Side-chain changes in a minibinder against a SnoaL-like domain-containing protein

A phenylalanine on a helix near the target's C-terminus lay against four side chains of the starting binder. Together with a tyrosine, a methionine and a leucine, it formed a hydrophobic patch bordered by polar loops. The target was a SnoaL-like domain-containing protein from the Hyaloscypha hepaticicola/Rhizoscyphus ericae species complex, and the 74-residue minibinder met it mainly through the last of its three helices. All structures and outcomes described here were computed predictions, untested by experiment.

Target sequence: MASANSQTLEAMWEYLSTLNSSSPDSAIHTYTQFFTPTATADLSGMNQPPATSHDTLAAALKALLTYYGHLERKVIAHVEGEEGSVVNAMENRLLIAGEVVEGFKECEVVRFEEGKIKEYLLYCDPAPILAVFAKKAGANT

Starting binder sequence: GPRTITDTKARKKLIKIVIKILKDADGAAYQIAKDAQRALKNGEPLSDEQANIVNTHYNLLSQAEGDKFDKKLA

Predicted starting complex, target first:
Amino acid sequence: MASANSQTLEAMWEYLSTLNSSSPDSAIHTYTQFFTPTATADLSGMNQPPATSHDTLAAALKALLTYYGHLERKVIAHVEGEEGSVVNAMENRLLIAGEVVEGFKECEVVRFEEGKIKEYLLYCDPAPILAVFAKKAGANT
Amino acid sequence: GPRTITDTKARKKLIKIVIKILKDADGAAYQIAKDAQRALKNGEPLSDEQANIVNTHYNLLSQAEGDKFDKKLA
Repeated sequence: MASANSQTLEAMWEYLSTLNSSSPDSAIHTYTQFFTPTATADLSGMNQPPATSHDTLAAALKALLTYYGHLERKVIAHVEGEEGSVVNAMENRLLIAGEVVEGFKECEVVRFEEGKIKEYLLYCDPAPILAVFAKKAGANT
Repeated sequence: GPRTITDTKARKKLIKIVIKILKDADGAAYQIAKDAQRALKNGEPLSDEQANIVNTHYNLLSQAEGDKFDKKLA
């Protein structure tokens, strides 16, 4: 019953859960194949410019994987929009610099072209991620 | 927007913090951070991977602690 576009998103997130900072460049390249060659992706609310090509997407993912792992996706609201677009509100389980972050709230707004992601927008409050870094930076309170 | 950090003294202070953060994380990022520390100590340029960890964590820590983080590195 899930649309083909929603199934592509599920496959992308499942694949992301297998990646980490030890993943070879070929695994990073495989991730980019979920996207059209000219796709734009804002992969985080961490104040980074959007990726606008497979090369910049791969670089952005590699940077992310130095501290970030995706452990588990939980979609709490799903909307199918015009032209096969998909919106998912999620509560995800992350691994951040070795620490598990539970219930991390994210919303993805995704547009597709011919079965590949054309535009990927991710909205989140990064505060739970930043709190891990503040804690580990030497603030033992 | 994201910024880079290029001052060698500041990079040396930063990489100590990054190593502390990453020691309980997965091993590849930790090892790259340790290699970056060695390169900085030896006066060698950072590889792309090493610079990437340095700049990524600089931006995360600056965002987490605000302006006072730059003062820590001064």

Each round made changes to the working design, meaning the best binder so far, and was judged against it.

1. Taken on its own, the pair Asp26Val + Ala64Gly appeared to disfavor predicted binding strongly. Valine could not keep the aspartate's hydrogen bond to target Ser21, and glycine in helix 3 gave up most of the contact with target Leu130. Either loss, or glycine's tendency to loosen helices, could have been responsible.

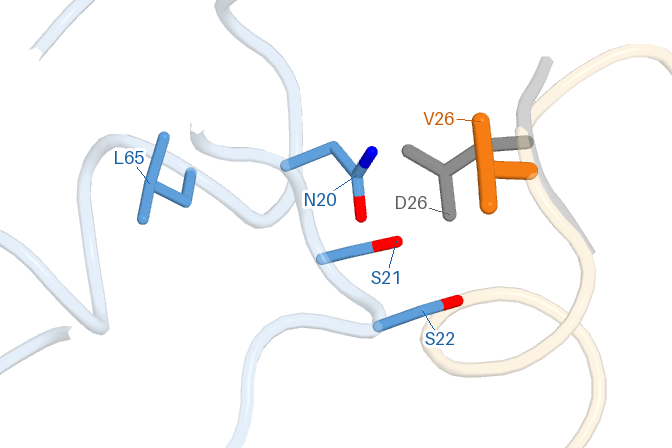
Asp26Val near target Ser21 and Ser22, with the old side chain gray, the new one orange and target residues blue. Dashes in these pictures mark polar contacts in a single prediction; a bond that most other predictions lack is treated as absent in the text.

2. With Leu22Gln + Leu60Ala, binding was expected to be much poorer. Gln22 in binder helix 1 gained a hydrogen bond to the backbone of target Thr66. In helix 3, however, Leu60 had covered target Met46, Tyr67 and Phe133, whereas alanine reached only Phe133, suggesting that lost hydrophobic packing outweighed the new bond.

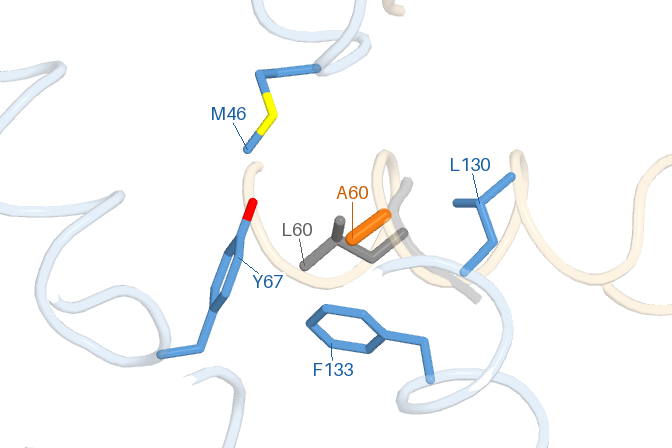
Leu60Ala among target Met46, Tyr67, Leu130 and Phe133.

3. The predicted outcome of Ala29Asp + Glu65Asp was a greatly destabilized complex. Ala29 in binder helix 2 had rested against target Thr66 while its backbone bonded to Ser21, a setting probably too tight for a carboxylate. Binder Glu65 had only grazed the target. The variant could not be placed reliably, so its contacts were unknown.

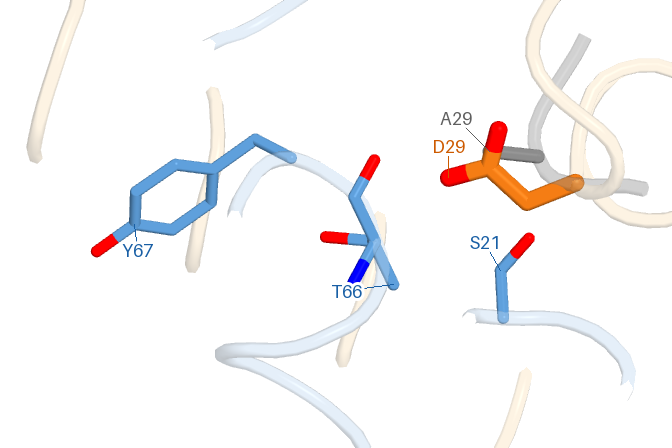
Ala29Asp beside target Ser21, Thr66 and Tyr67.

4. As a pair, Gly27Pro + Thr56Gln appeared to favor modelled binding and entered the working design. Thr56 in binder helix 3 had leaned on target Tyr67; glutamine added hydrogen bonds to Tyr67, Gln48 and the backbones of target Ala60 and Leu64. Proline made no lasting contact but may have stiffened the start of helix 2, so the gain could not be assigned to either change.

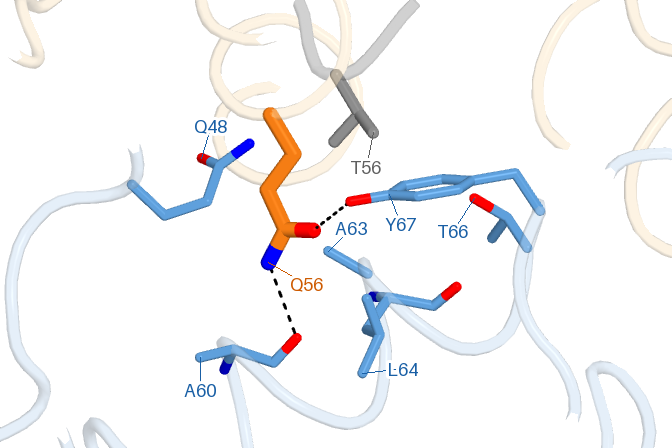
Thr56Gln among target Gln48, Ala60, Ala63, Leu64 and Tyr67.

5. If Lys20Ala + Leu60Glu was introduced, binding was predicted to be far poorer, and no dependable arrangement of the complex emerged. Binder Lys20 had touched target Asn140, while Leu60 had nestled among target Met46, Tyr67, Leu130 and Phe133. Burying a charge in that hydrophobic patch seemed the likelier cause.

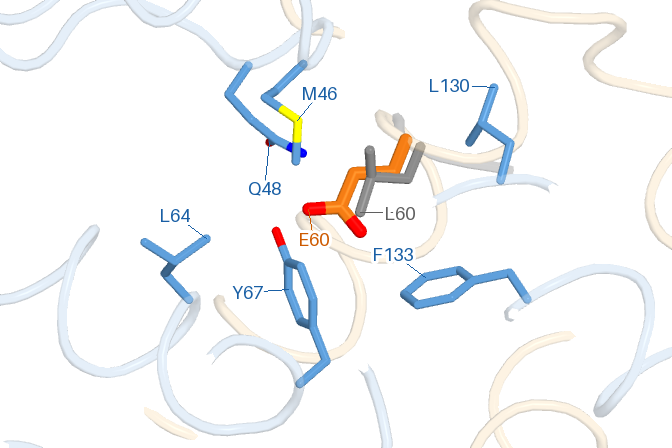
Leu60Glu overlaid on the earlier design's pose, with target Met46, Tyr67, Leu130 and Phe133.

6. Gln56Thr + Ala64Gln was computed to destabilize the complex. Threonine kept the backbone hydrogen bond to target Gln48 but lost glutamine's other hydrogen bonds. Binder Gln64 still met target Leu130, now with a larger, polar side chain that may have suited the leucine less well than alanine had.

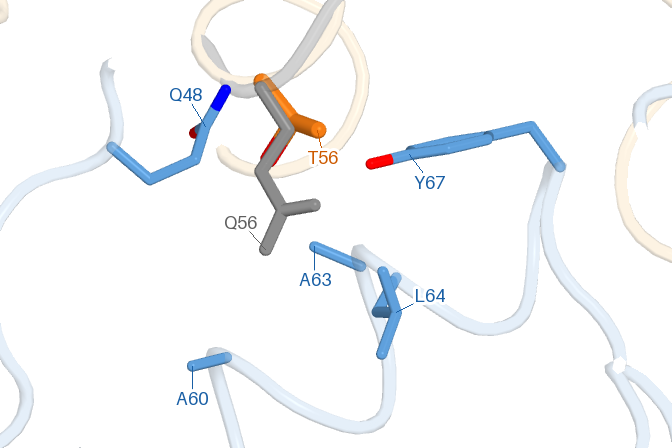
Gln56Thr beside target Gln48, Ala63 and Tyr67.

7. Taken together, Gly1His + Asn59His appeared highly unfavorable to predicted binding, leaving the binder's placement uncertain. Asn59 in binder helix 3 had lain against target Asn47 and formed a backbone hydrogen bond with it, while the terminal glycine had brushed the same residue. Bulky rings may have crowded this target loop.

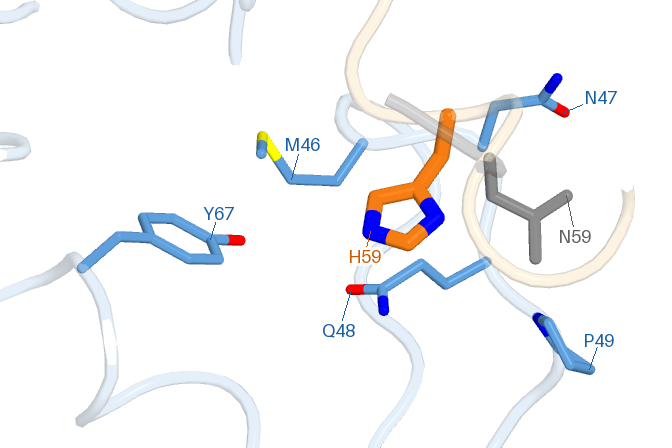
Asn59His near target Met46, Asn47, Gln48 and Pro49.

8. With Asn52Leu + Glu65Arg, binding was expected to be better, and both helix 3 changes were carried forward. Leucine covered target Ala59, Ala60 and Ala63, a small nonpolar surface that asparagine had scarcely reached. Arginine extended to target Ala134 and Ala137, where glutamate had made no consistent contact. The added packing apparently compensated for three hydrogen bonds lost by binder Gln56.

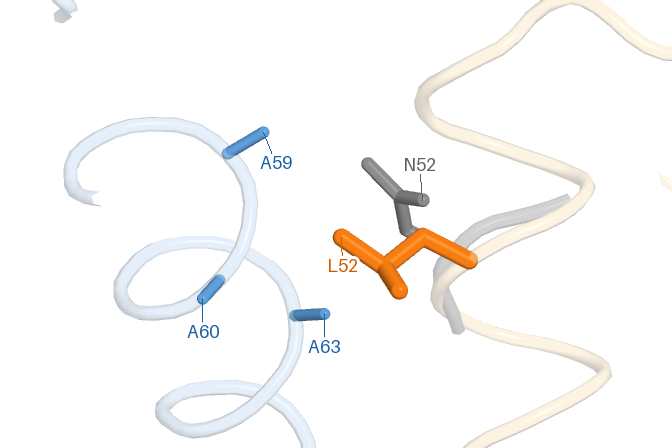
Asn52Leu facing target Ala59, Ala60 and Ala63.

9. The modelled outcome of Ala25Leu + Gln63Glu was a much less stable complex. Position 25 in binder helix 1 exchanged its contact with target Ala97 for Lys136. Glutamate in helix 3 kept glutamine's contacts with target Asn47 and Leu130 and added a hydrogen bond to Asn47. A charge beside Leu130 may have been costly, but the contacts did not explain so large a decline.

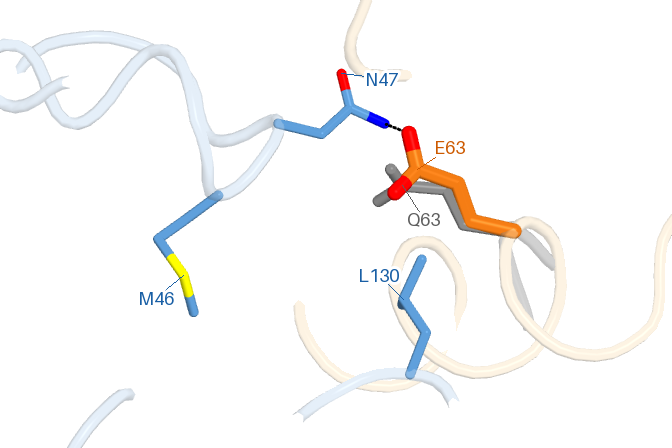
Gln63Glu beside target Met46, Asn47 and Leu130.

10. In combination, Lys20Leu + Leu61Met appeared to disfavor computed binding. Leucine retained lysine's contact with target Asn140, and methionine in helix 3 stayed on target Phe133 while also reaching Ala137. Binder Arg65 lost its own contact with Ala137, although this small exchange offered no clear explanation.

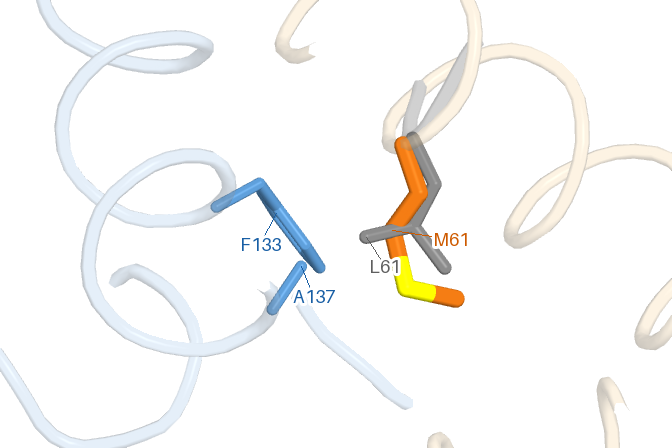
Leu61Met next to target Phe133 and Ala137.

11. If Ile21Val + Ile53Ser was made, binding was predicted to be much weaker. Valine in helix 1 preserved the contacts with target Lys136 and Ala137 and added Phe133. Serine in helix 3 no longer reached target Thr66, and binder His57 lost its hydrogen bond to that threonine. Thinner packing around Thr66 was therefore the more plausible cause.

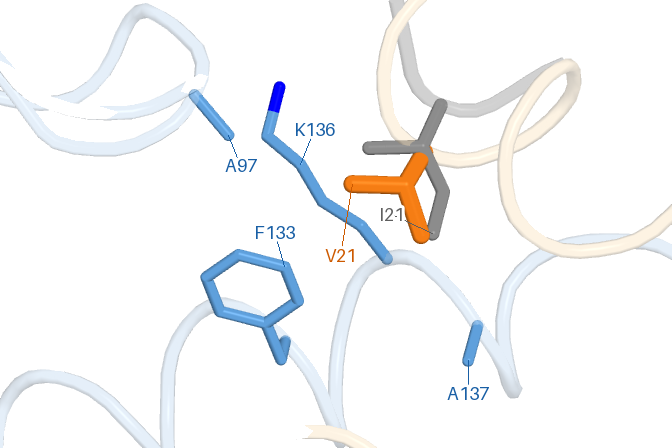
Ile21Val among target Ala97, Phe133, Lys136 and Ala137.

12. Lys20Arg + Arg65Ile was predicted to destabilize the complex severely. Binder position 20 traded contact with target Asn140 for a hydrogen bond to the backbone of Ala137. Isoleucine lost the packing on target Ala134 and only skimmed Ala137, perhaps because its short, β-branched side chain fitted this helical position poorly.

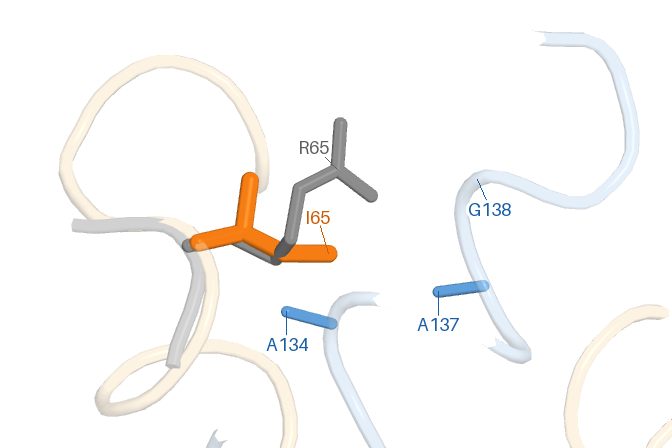
Arg65Ile near target Ala134, Ala137 and Gly138.

13. Taken as a unit, Gly1Asp + Ala25Leu appeared to disfavor modelled binding sharply, and no trustworthy binding geometry was obtained. Binder Gly1 had only just reached target Asn47, and Ala25 had sat against target Ala97. This second setback involving Leu25 suggested that its branched bulk fitted badly, although it was never tested alone.

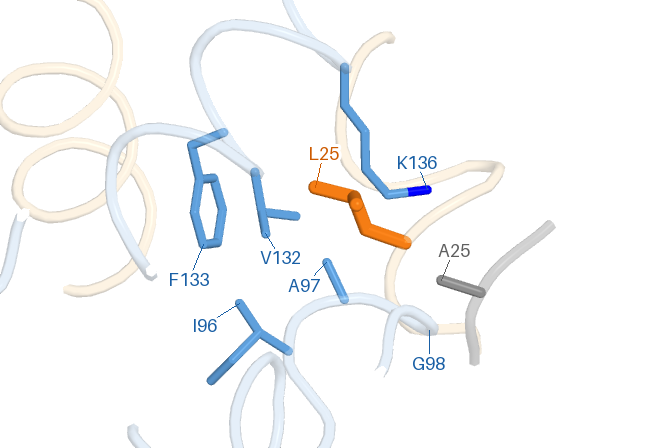
Ala25Leu overlaid on the earlier design's pose, with target Ala97, Gly98, Phe133 and Lys136.

14. With Ala36Ile + Gln56Thr, binding was expected to improve, and this variant became the working design. Threonine gave up glutamine's bond to the backbone of target Leu64, but formed two hydrogen bonds with target Gln48 and rested on Tyr67. Position 36 in binder helix 2 had no persistent target contact before or after, so any contribution was presumably indirect. The contrast with round 6 implied that the accompanying changes mattered.

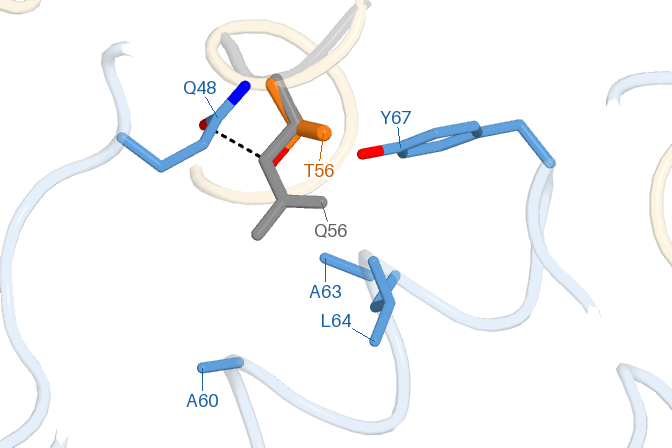
Gln56Thr among target Gln48, Ala63, Leu64 and Tyr67.

15. The computed outcome of Pro2Val + Leu52Val was essentially unchanged stability, and the pair was not adopted. Binder Val2 kept proline's contacts with target Asn47, Gln48 and Pro49 and added a backbone hydrogen bond to Asn47. Of the three target alanines under leucine, Val52 retained only Ala59, although binder Thr56 picked up Ala63. Gains and losses may have cancelled.

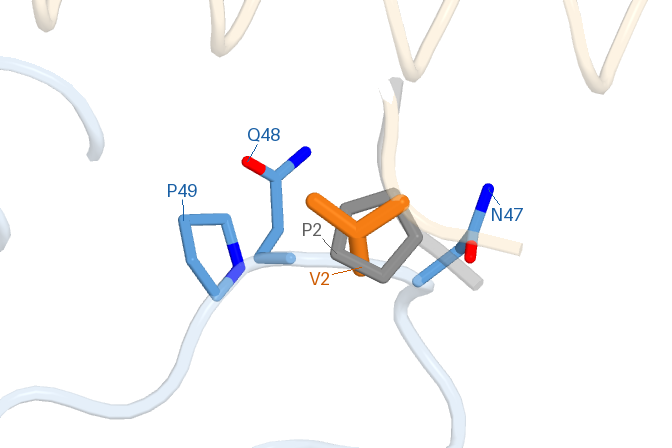
Pro2Val alongside target Asn47, Gln48 and Pro49.

16. Together, Leu52Asn + Arg65Leu appeared neutral for predicted binding and were not retained. Asparagine replaced leucine's packing with a hydrogen bond to the backbone of target Ala59, while binder position 65 shifted from target Ala137 to Ala134. Neither residue introduced in round 8 therefore seemed indispensable in this background.

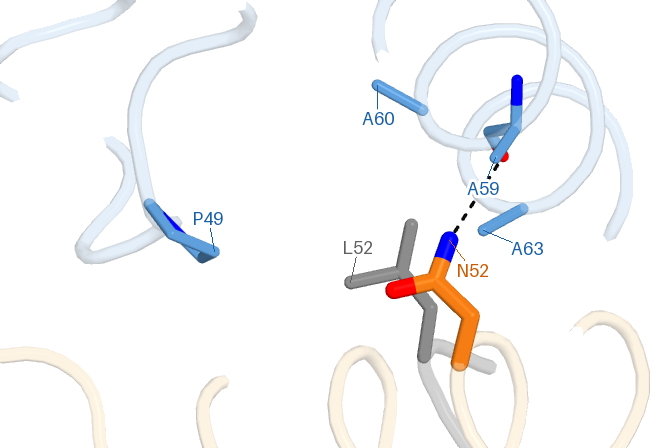
Leu52Asn facing target Ala59, Ala60 and Ala63.

17. If Ala25Glu + Leu60Val was made, binding was expected to be comparable, so the working design stood. Glutamate left target Ala97 for Gly98 and formed a salt bridge with target Lys136, which leucine could not have done. Valine preserved the hydrophobic contacts with target Tyr67 and Phe133. Binder Glu49 also came near target Asp25, a possible repulsion that may have offset any gain.

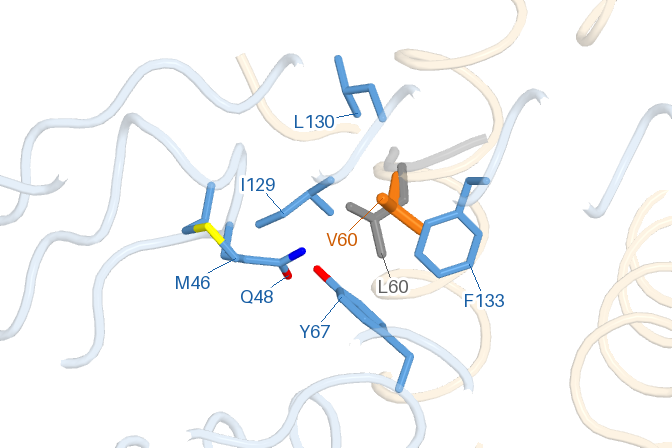
Leu60Val among target Met46, Tyr67, Leu130 and Phe133.

The best design came from round 14 and differed from the start by Gly27Pro + Ala36Ile + Asn52Leu + Glu65Arg, position 56 having returned to threonine. It was predicted to bind far better than the starting binder, with a confidently modelled interface.

Final binder sequence: GPRTITDTKARKKLIKIVIKILKDADPAAYQIAKDIQRALKNGEPLSDEQALIVNTHYNLLSQARGDKFDKKLA

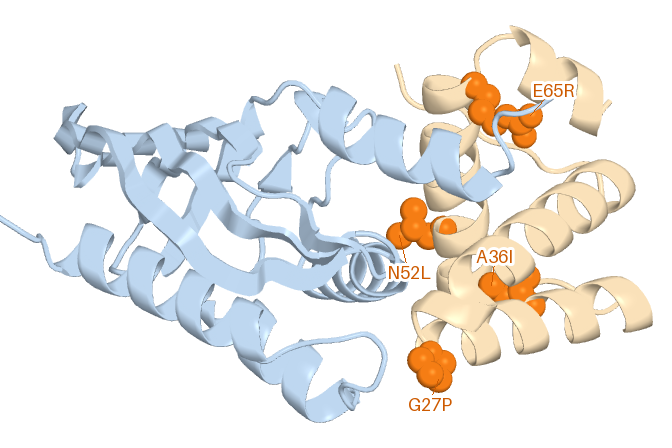
The final complex, with the target pale blue, the binder pale orange and side chains that differ from the start as orange spheres.

Overall, the predictions favored a binder whose helix 3 laid nonpolar side chains along the target: Ile53 against target Ala63 and Thr66, leucine or valine at 60 against Tyr67 and Phe133, Leu61 against Phe133, and Ala64 against Leu130. Polar contacts bordered this core, joining binder Thr56 to target Gln48, His57 to target Thr66, Glu49 to target Lys62, and Asp26 and the Ala29 backbone to target Ser21. Other binder positions were more permissive, accepting leucine, valine or asparagine at 52, threonine or glutamine at 56, arginine or leucine at 65, and alanine or glutamate at 25.

Because changes always came in pairs, individual liabilities remained inferences. The predictions argued against acidic residues at binder positions 29, 60 and 63, against cutting back to Ser53, Ala60 or Gly64, and against Leu25, Val26, His59 and Ile65. Every variant that replaced binder Lys20 also fared worse.